The target was a retroviral aspartyl protease from Chloroflexota: MGEVVATLGIWAADGSRIENINMRVDTGASFSQLPGKTLRDLGWIPTLPRLRADLVDGTQTTVEVGEVRVRYGEESLTRLFVFGEEDCPKLLGSDTLQGLRLGVDPVNHVLIDIPTHR

The starting binder was this nanobody: QVQLQESGGGLVQAGGSLRLSCAASGRIFSIGAVGWFRQAPGKEREFVAAIFWNVRISYDADSVKGRFAISRDNAKNTVYLQMNSLKPEDTAVYYCAAMGPGGNLLLEERYDYWGQGTQVTVSS

In silico complex, binder last:
């Protein structure tokens, strides 16, 4: 099964521009992730205090997390992002996909709209 | 609708421990995070600790960091607050609360569902 890549618009925090960023879709990741430098250059900061993350093997670490405004198509919304290391993978996670009402087409390796119950 | 039921409160001596439970029922799939808040007599309600429902990421307020630990048991749809090294200033009514997905779990106004509260009294 091939990699699914999508382009996500990341708003600058002051609303002045959108930067389109290619991201790997990772439905196993809860939060989306971008390099912290990339997000800070757009004016976003990790406004939450460092949060505790409990890993599966029982170890604990801390993560930087903040709200980032994103766009896909005509939809924009605010999602929590992990502010990762400079060379971290650019991940489009399940929290963002659900907020945008998107799913993965495993045959064509693309994102598709998911009907919602209104 | 999400319903939350706290339990585990009571009277304990300073230095002691209690474990609070918050059992969730109803539309469980709509929960994004569960938090604990407390209110002492004559004071504003304050944040204690919170945890995301579907990921092992949490936060403890500075006043309780190192003494309290929040956790969850998804098989039981229950969030726990282990309270150790209790002090008289921890005396309060403790509330659990739930919010939907995608948000700042530290902000009280993001929590739409609240339990009835459980009293914790720490004597010196």
């Amino acid at each position: 099964m091939g990699e699914v890549v999508a382009t996500l618009g990341i708003w600058a925090a002051d609303g002045s521009r959108i930067e389109n960023i290619n991201m790997r879709v990772d439905t196993g990741a809860s939060f989306s992730q971008l390099p912290g430098k990339t997000l800070r250059d757009l004016g976003w900061i990790p406004t939450l205090p460092r949060l505790r993350a409990d890993l599966v093997d029982g170890t604990q670490t801390t993560v930087e997390v903040g709200e980032v405004r994103v766009r896909y198509g005509e939809e924009s919304l605010t999602r929590l992002f992990v502010f990762g290391e400079e060379d971290c993978p650019k991940l489009l996670g399940s929290d963002t996909l659900q907020g945008l009402r998107l799913g993965v087409d495993p045959v064509n390796h693309v994102l598709i709209d998911i009907p919602t119950h209104r | 609708q999400v319903q939350l039921q706290e339990s585990g409160g009571g009277l304990v001596q300073a230095g002691g421990s209690l474990r609070l439970s918050c059992a969730a029922s109803g539309r469980i799939f709509s929960i994004g995070a569960v938090g604990w808040f407390r209110q002492a007599p004559g004071k504003e309600r304050e944040f204690v600790a919170a945890i995301f429902w579907n990921v092992r990421i949490s936060y403890d307020a500075d006043s309780v960091k190192g003494r309290f630990a929040i956790s969850r048991d998804n098989a039981k749809n229950t969030v726990y607050l282990q309270m150790n090294s209790l002090k008289p200033e921890d005396t309060a009514v403790y509330y659990c609360a739930a919010m939907g997905p995608g948000g700042n779990l530290l902000l009280e106004e993001r929590y739409d569902y609240w339990g009835q509260g459980t009293q914790v009294t720490v004597s010196s």

Let's begin with the site, numbering each chain sequentially rather than by an antibody convention. The binder's CDR2 loop lay along a target strand running from L51 to D54, held by backbone hydrogen bonds. Beside that strand, target F31, L51, A53 and L80 offered a hydrophobic surface, while the binder's CDR3 loop rested on target L48 and P49.

All the structures and outcomes here were computed rather than measured, and real binding may differ. Each step changed the baseline, meaning the best design up to that point.

## Step 1: N104S

We start in CDR3 with N104S, which ranked worse than the starting design. The asparagine had rested against target L48, and with serine the binder could not be placed reliably. The shorter side chain may have fallen short of that leucine.

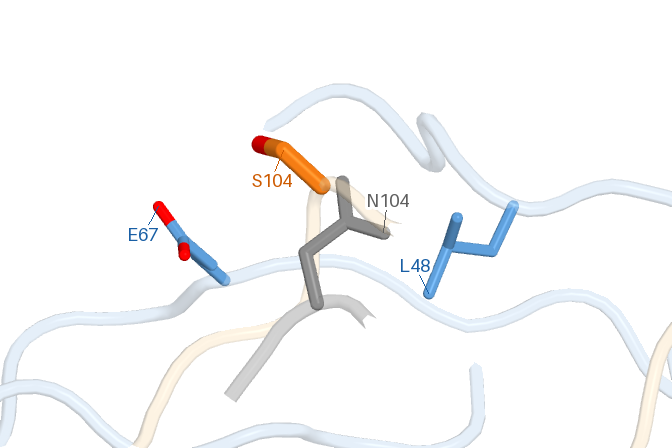
N104S near target L48 and E67, with the old side chain in gray, the new one in orange and target residues in blue. Throughout, dashed lines are the polar contacts of just the one model drawn; the description keeps to bonds found in a majority of the models.

## Step 2: R56G/S58T

The CDR2 pair R56G/S58T was predicted to be harmful. Binder R56 and S58 had paired their backbones with target D54 and R52, respectively, and the variant had no dependable binding geometry. Glycine makes a backbone more flexible and threonine adds a branch beside it, so either could have disturbed the pairing.

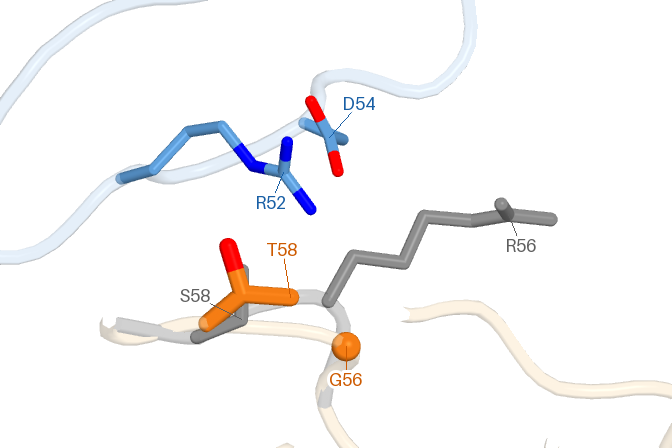
R56G/S58T laid onto the earlier design's pose, with target R52 and D54.

## Step 3: S58Y

With S58Y, predicted binding was reduced. The binder's serine had made a hydrogen bond to target R52 in addition to the backbone pairing. The new complex was too uncertain to interpret, but a bulky ring may have been hard to fit beside that arginine.

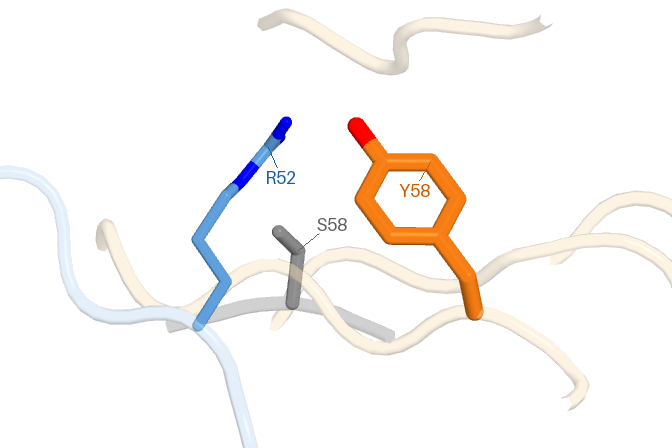
S58Y superimposed on the earlier design's pose, beside target R52.

## Step 4: F52Y

F52Y, in CDR2, came out ahead in the prediction and became the baseline. The phenylalanine had touched target F31 and L80, and tyrosine kept the contact with F31 alone. Binder S58 also lost its additional hydrogen bond to target R52, and binder L106 lost contact with target L48.

Tyrosine preserves the aromatic ring and adds a hydroxyl, but these contacts did not explain the gain.

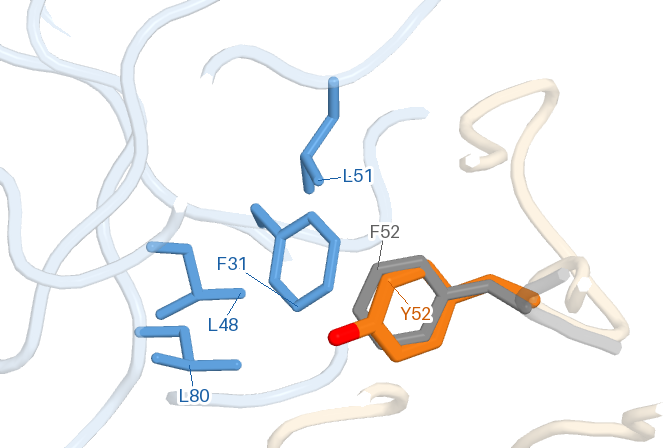
F52Y among target F31, L48, L51 and L80.

## Step 5: Y52Q/N54M

Y52Q/N54M ranked far worse than the new baseline. Binder Y52 had leaned on target F31, and binder N54 had a hydrogen bond to target S30 involving the backbone. No trustworthy arrangement remained. Replacing a ring with a polar amide plausibly suited F31 poorly, though the methionine may have contributed too.

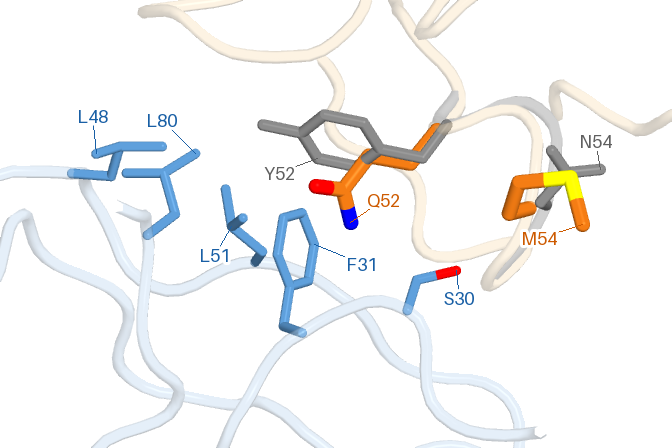
Y52Q/N54M laid onto the earlier design's pose, with target S30, F31, L48, L51 and L80.

## Step 6: Y52M

The single change Y52M was computed to be strongly unfavorable. The ring that had met target F31 was gone, and the binder's placement became uncertain. Notice that methionine is hydrophobic too, which suggests that this position needed the flat, rigid face of an aromatic side chain.

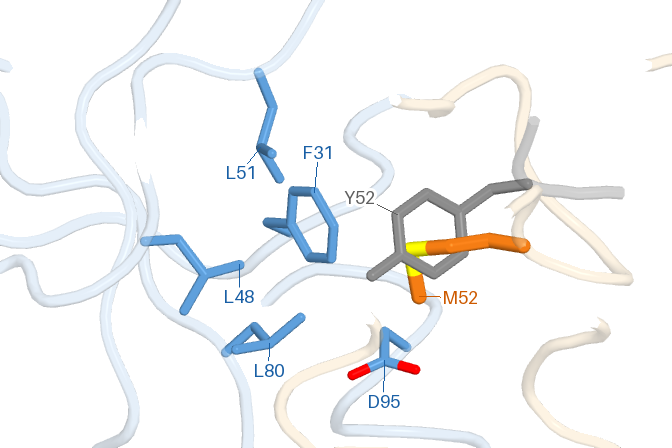
Y52M with target F31, L48, L51, L80 and D95.

## Step 7: Y52V/P101D

Combining changes in both loops, Y52V/P101D came out far behind in the prediction, without a well-defined complex. Valine probably could not cover target F31 as tyrosine had. Binder P101 had only grazed D95, on a target helix, and an aspartate there could have brought two negative charges together. The two effects could not be separated.

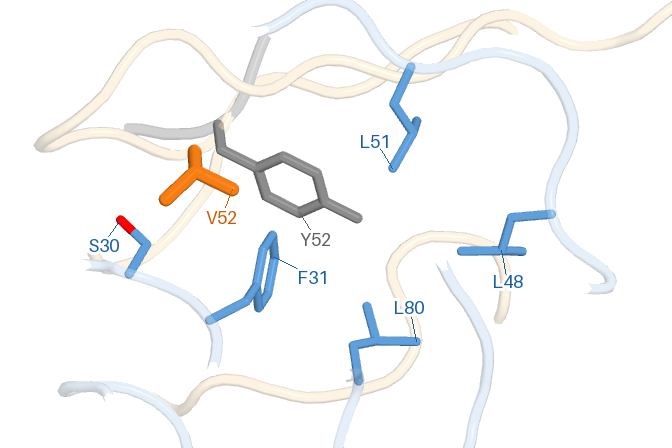
Y52V with target S30, F31, L48, L51 and L80.

## Step 8: Y59S/N104K

Predicted binding was greatly reduced by Y59S/N104K. Binder Y59 had lain against target P49 and L51, and binder N104 against target L48, but the variant could not be positioned with confidence. Serine gave up a broad packing surface, while lysine put a long, charged side chain by a leucine. Either might have been costly.

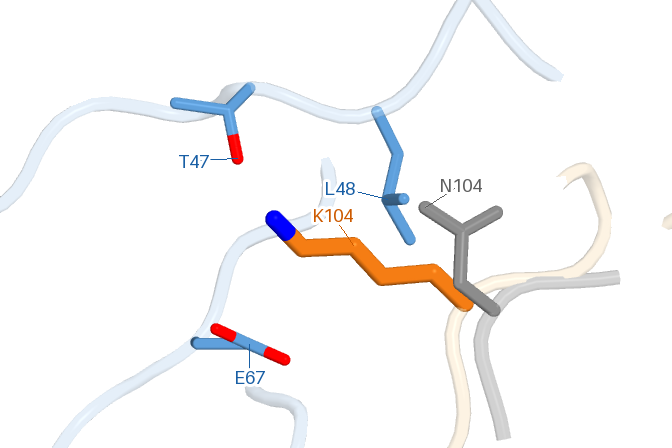
The N104K change of this pair, with target T47, L48 and E67.

## Step 9: N104K

On its own, N104K also ranked far worse. Even with binder Y59 intact, the complex was poorly defined, so lysine alone was enough for a large loss. The space beside target L48 may have suited a compact, neutral amide better. The baseline still carried only F52Y.

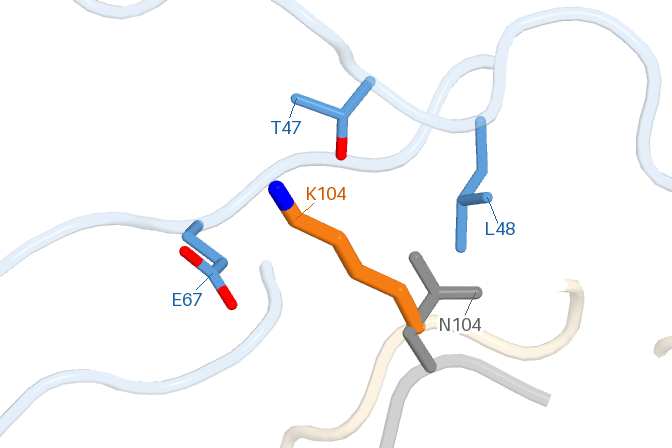
N104K beside target T47, L48 and E67.

## Step 10: P101A

The CDR3 change P101A was computed to be unfavorable. Proline had made only glancing contact with target D95, yet alanine left the binding arrangement in doubt. So slight a contact explains little. Because proline restricts the backbone, it may have helped hold the loop in shape.

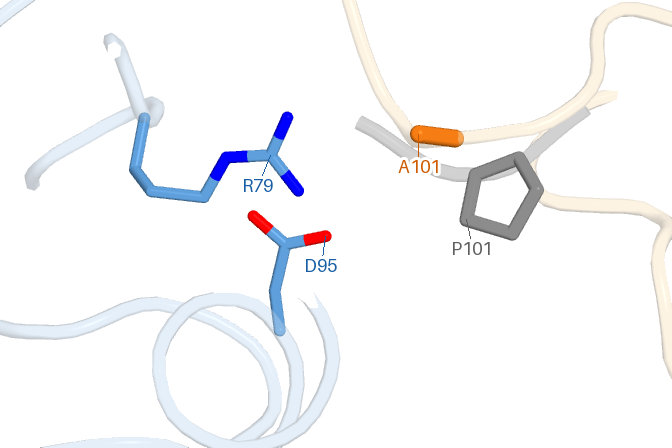
P101A near target R79 and D95.

## Step 11: G103K/R110N

Next came G103K/R110N, which was predicted to be helpful, and both changes joined F52Y in the baseline. Binder position 103 just brushed target L80, as glycine and as lysine, and position 110 had no consistent contact with the target in either form. Over in CDR2, S58 regained its additional hydrogen bond to target R52.

The local contacts did not account for the improvement. An indirect effect on CDR3's shape is possible, and we cannot credit either change alone.

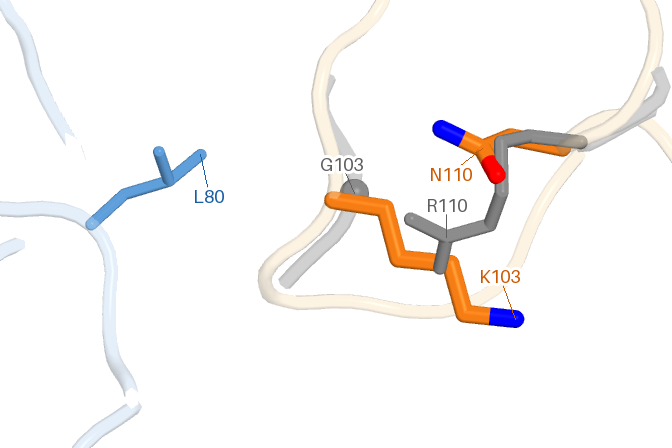
G103K/R110N, shown with target L80.

## Step 12: R56G/S58T

Made on this updated baseline, R56G/S58T came out far behind in the prediction. The original residues had paired with the target strand at D54 and R52, with binder R56 also resting against D54. Once again the variant had no reliable placement, consistent with a loosened or crowded strand pairing.

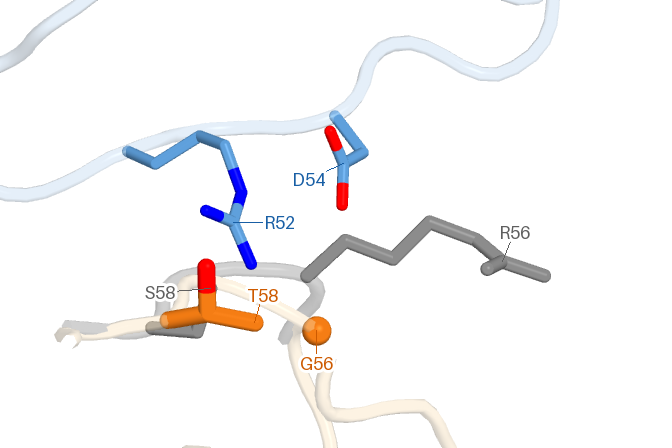
R56G/S58T overlaid on the earlier design's pose, alongside target R52 and D54.

## Step 13: Y59T/N104Q

Y59T/N104Q was predicted to be very harmful, and the geometry of the complex became unclear. Threonine was probably too small to span target P49 and L51 as the tyrosine ring had. Glutamine kept the amide of the residue that had met target L48, but on a longer chain. Either change, or both, could have caused the loss.

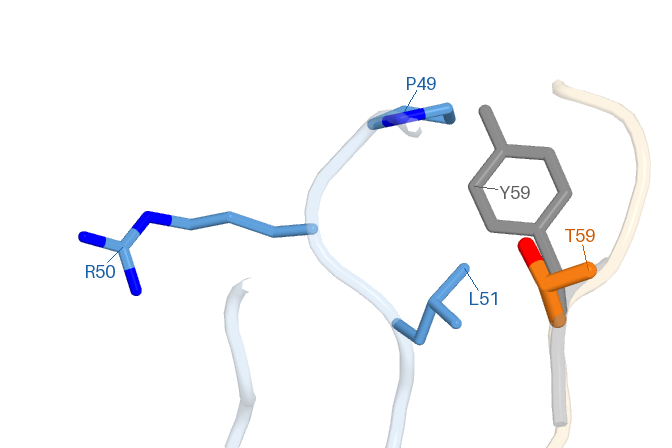
Y59T laid onto the earlier design's pose, with target P49, R50 and L51.

## Step 14: N104S

N104S, now in the presence of F52Y/G103K/R110N, ranked far worse. As in the starting design, asparagine had contacted target L48 and serine left the binder without a convincing position. Seeing a loss in two backgrounds strengthens the inference that asparagine's particular size and shape mattered.

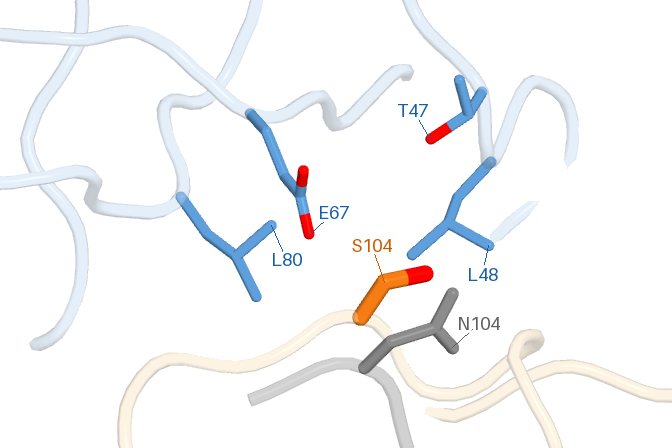
N104S with target T47, L48, E67 and L80.

## Step 15: G102S

With G102S, in CDR3, predicted binding was greatly improved, and the change was carried forward. Glycine had only skimmed target L80 and D95. Serine formed hydrogen bonds with target R79 and D95 and with the backbone of L80, and it also nestled against R79. Elsewhere, binder N54 lost its hydrogen bond to target S30.

Why might so small an addition matter? A hydroxyl can both donate and accept hydrogen bonds, which suits a spot bordered by an arginine, an aspartate and exposed backbone. It probably gave CDR3 a polar anchor that outweighed the lost bond.

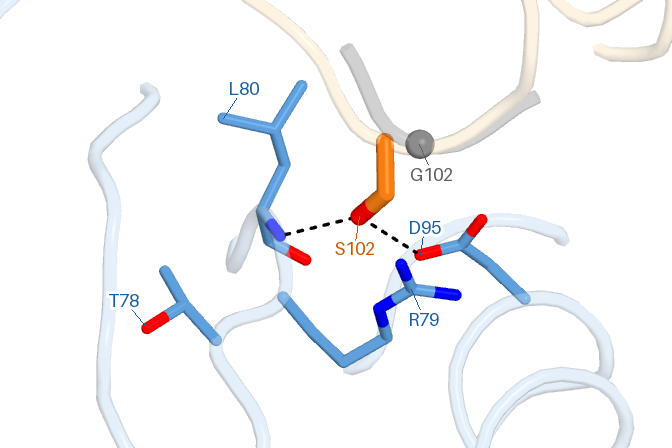
G102S among target T78, R79, L80 and D95.

## Step 16: S58G

S58G left predicted binding essentially unchanged, and the baseline kept its serine. Glycine lost the additional hydrogen bond to target R52 but preserved the backbone pairing with it. That points to the backbone as the important part of binder position 58, and it fits the idea that tyrosine had been too bulky there.

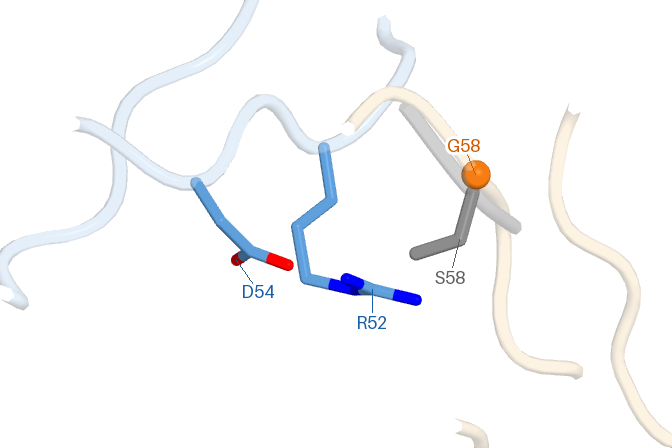
S58G beside target R52 and D54.

## Step 17: L105P

In CDR3, L105P was computed to be highly unfavorable. Leucine had made only marginal contact with target L48, yet no credible complex emerged with proline. Lost packing seems an insufficient explanation. Proline removes a backbone hydrogen bond donor and limits backbone angles, so it may have distorted the loop between binder N104 and L106.

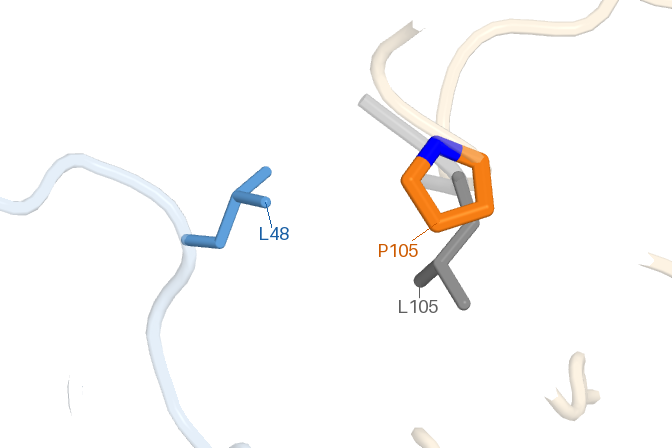
L105P near target L48.

## Step 18: S102V/N104I

The pair S102V/N104I ranked far worse than the baseline, with the binder's position unresolved. Valine had no hydroxyl to reproduce serine's hydrogen bonds to target R79, D95 and the L80 backbone. Isoleucine put a branched hydrocarbon where asparagine had met target L48. Losing the polar anchor is a plausible cause, but neither change was tested alone.

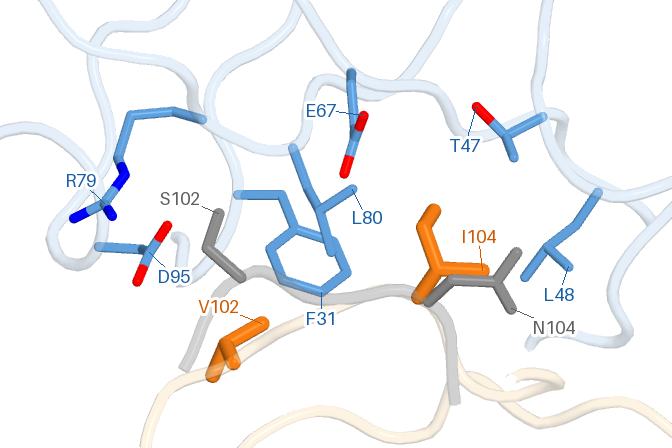
S102V/N104I with target F31, T47, L48, E67, R79, L80 and D95.

## The resulting design

The best design overall came from step 15. It carried F52Y/G102S/G103K/R110N, ranked far better than the start and had a confidently predicted interface.

Its sequence was: QVQLQESGGGLVQAGGSLRLSCAASGRIFSIGAVGWFRQAPGKEREFVAAIYWNVRISYDADSVKGRFAISRDNAKNTVYLQMNSLKPEDTAVYYCAAMGPSKNLLLEENYDYWGQGTQVTVSS

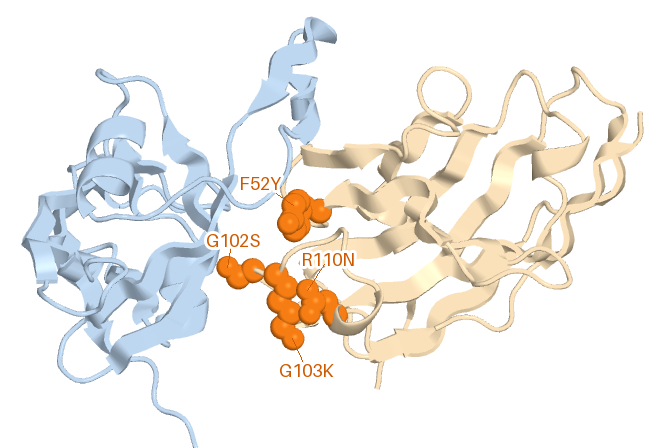
The whole final complex, with the target in pale blue, the binder in pale orange and the side chains that differ from the start as orange spheres.

## What this target wanted

First, the predictions favored a CDR2 that paired with the target's strand, through the backbones of binder R56 and S58 against target D54 and R52. Position 58 did best when small, as serine or glycine. Nearby, the binder's framework residue D60 formed a salt bridge with target R52 in the final model, although its contribution was never tested.

Second, they favored an aromatic ring at binder position 52, preferably tyrosine, which in the final design lay against target F31 and L80. Binder V55 and I57, neither of them varied, also met F31, and binder Y59 covered target P49 and L51. The case for a ring at 59 was less certain, since it was only replaced together with N104.

Third, they favored a small hydrogen-bonding side chain at binder position 102, where serine reached target R79, D95 and the L80 backbone. Asparagine remained the preferred residue at binder position 104, against target L48, and the binder's K103 and N110 were supported only as a pair.

The changes to avoid in the binder, according to these predictions, were removing the ring at 52, adding a bulky residue at 58, combining R56G with S58T, replacing N104, removing the proline at 101 and introducing one at 105.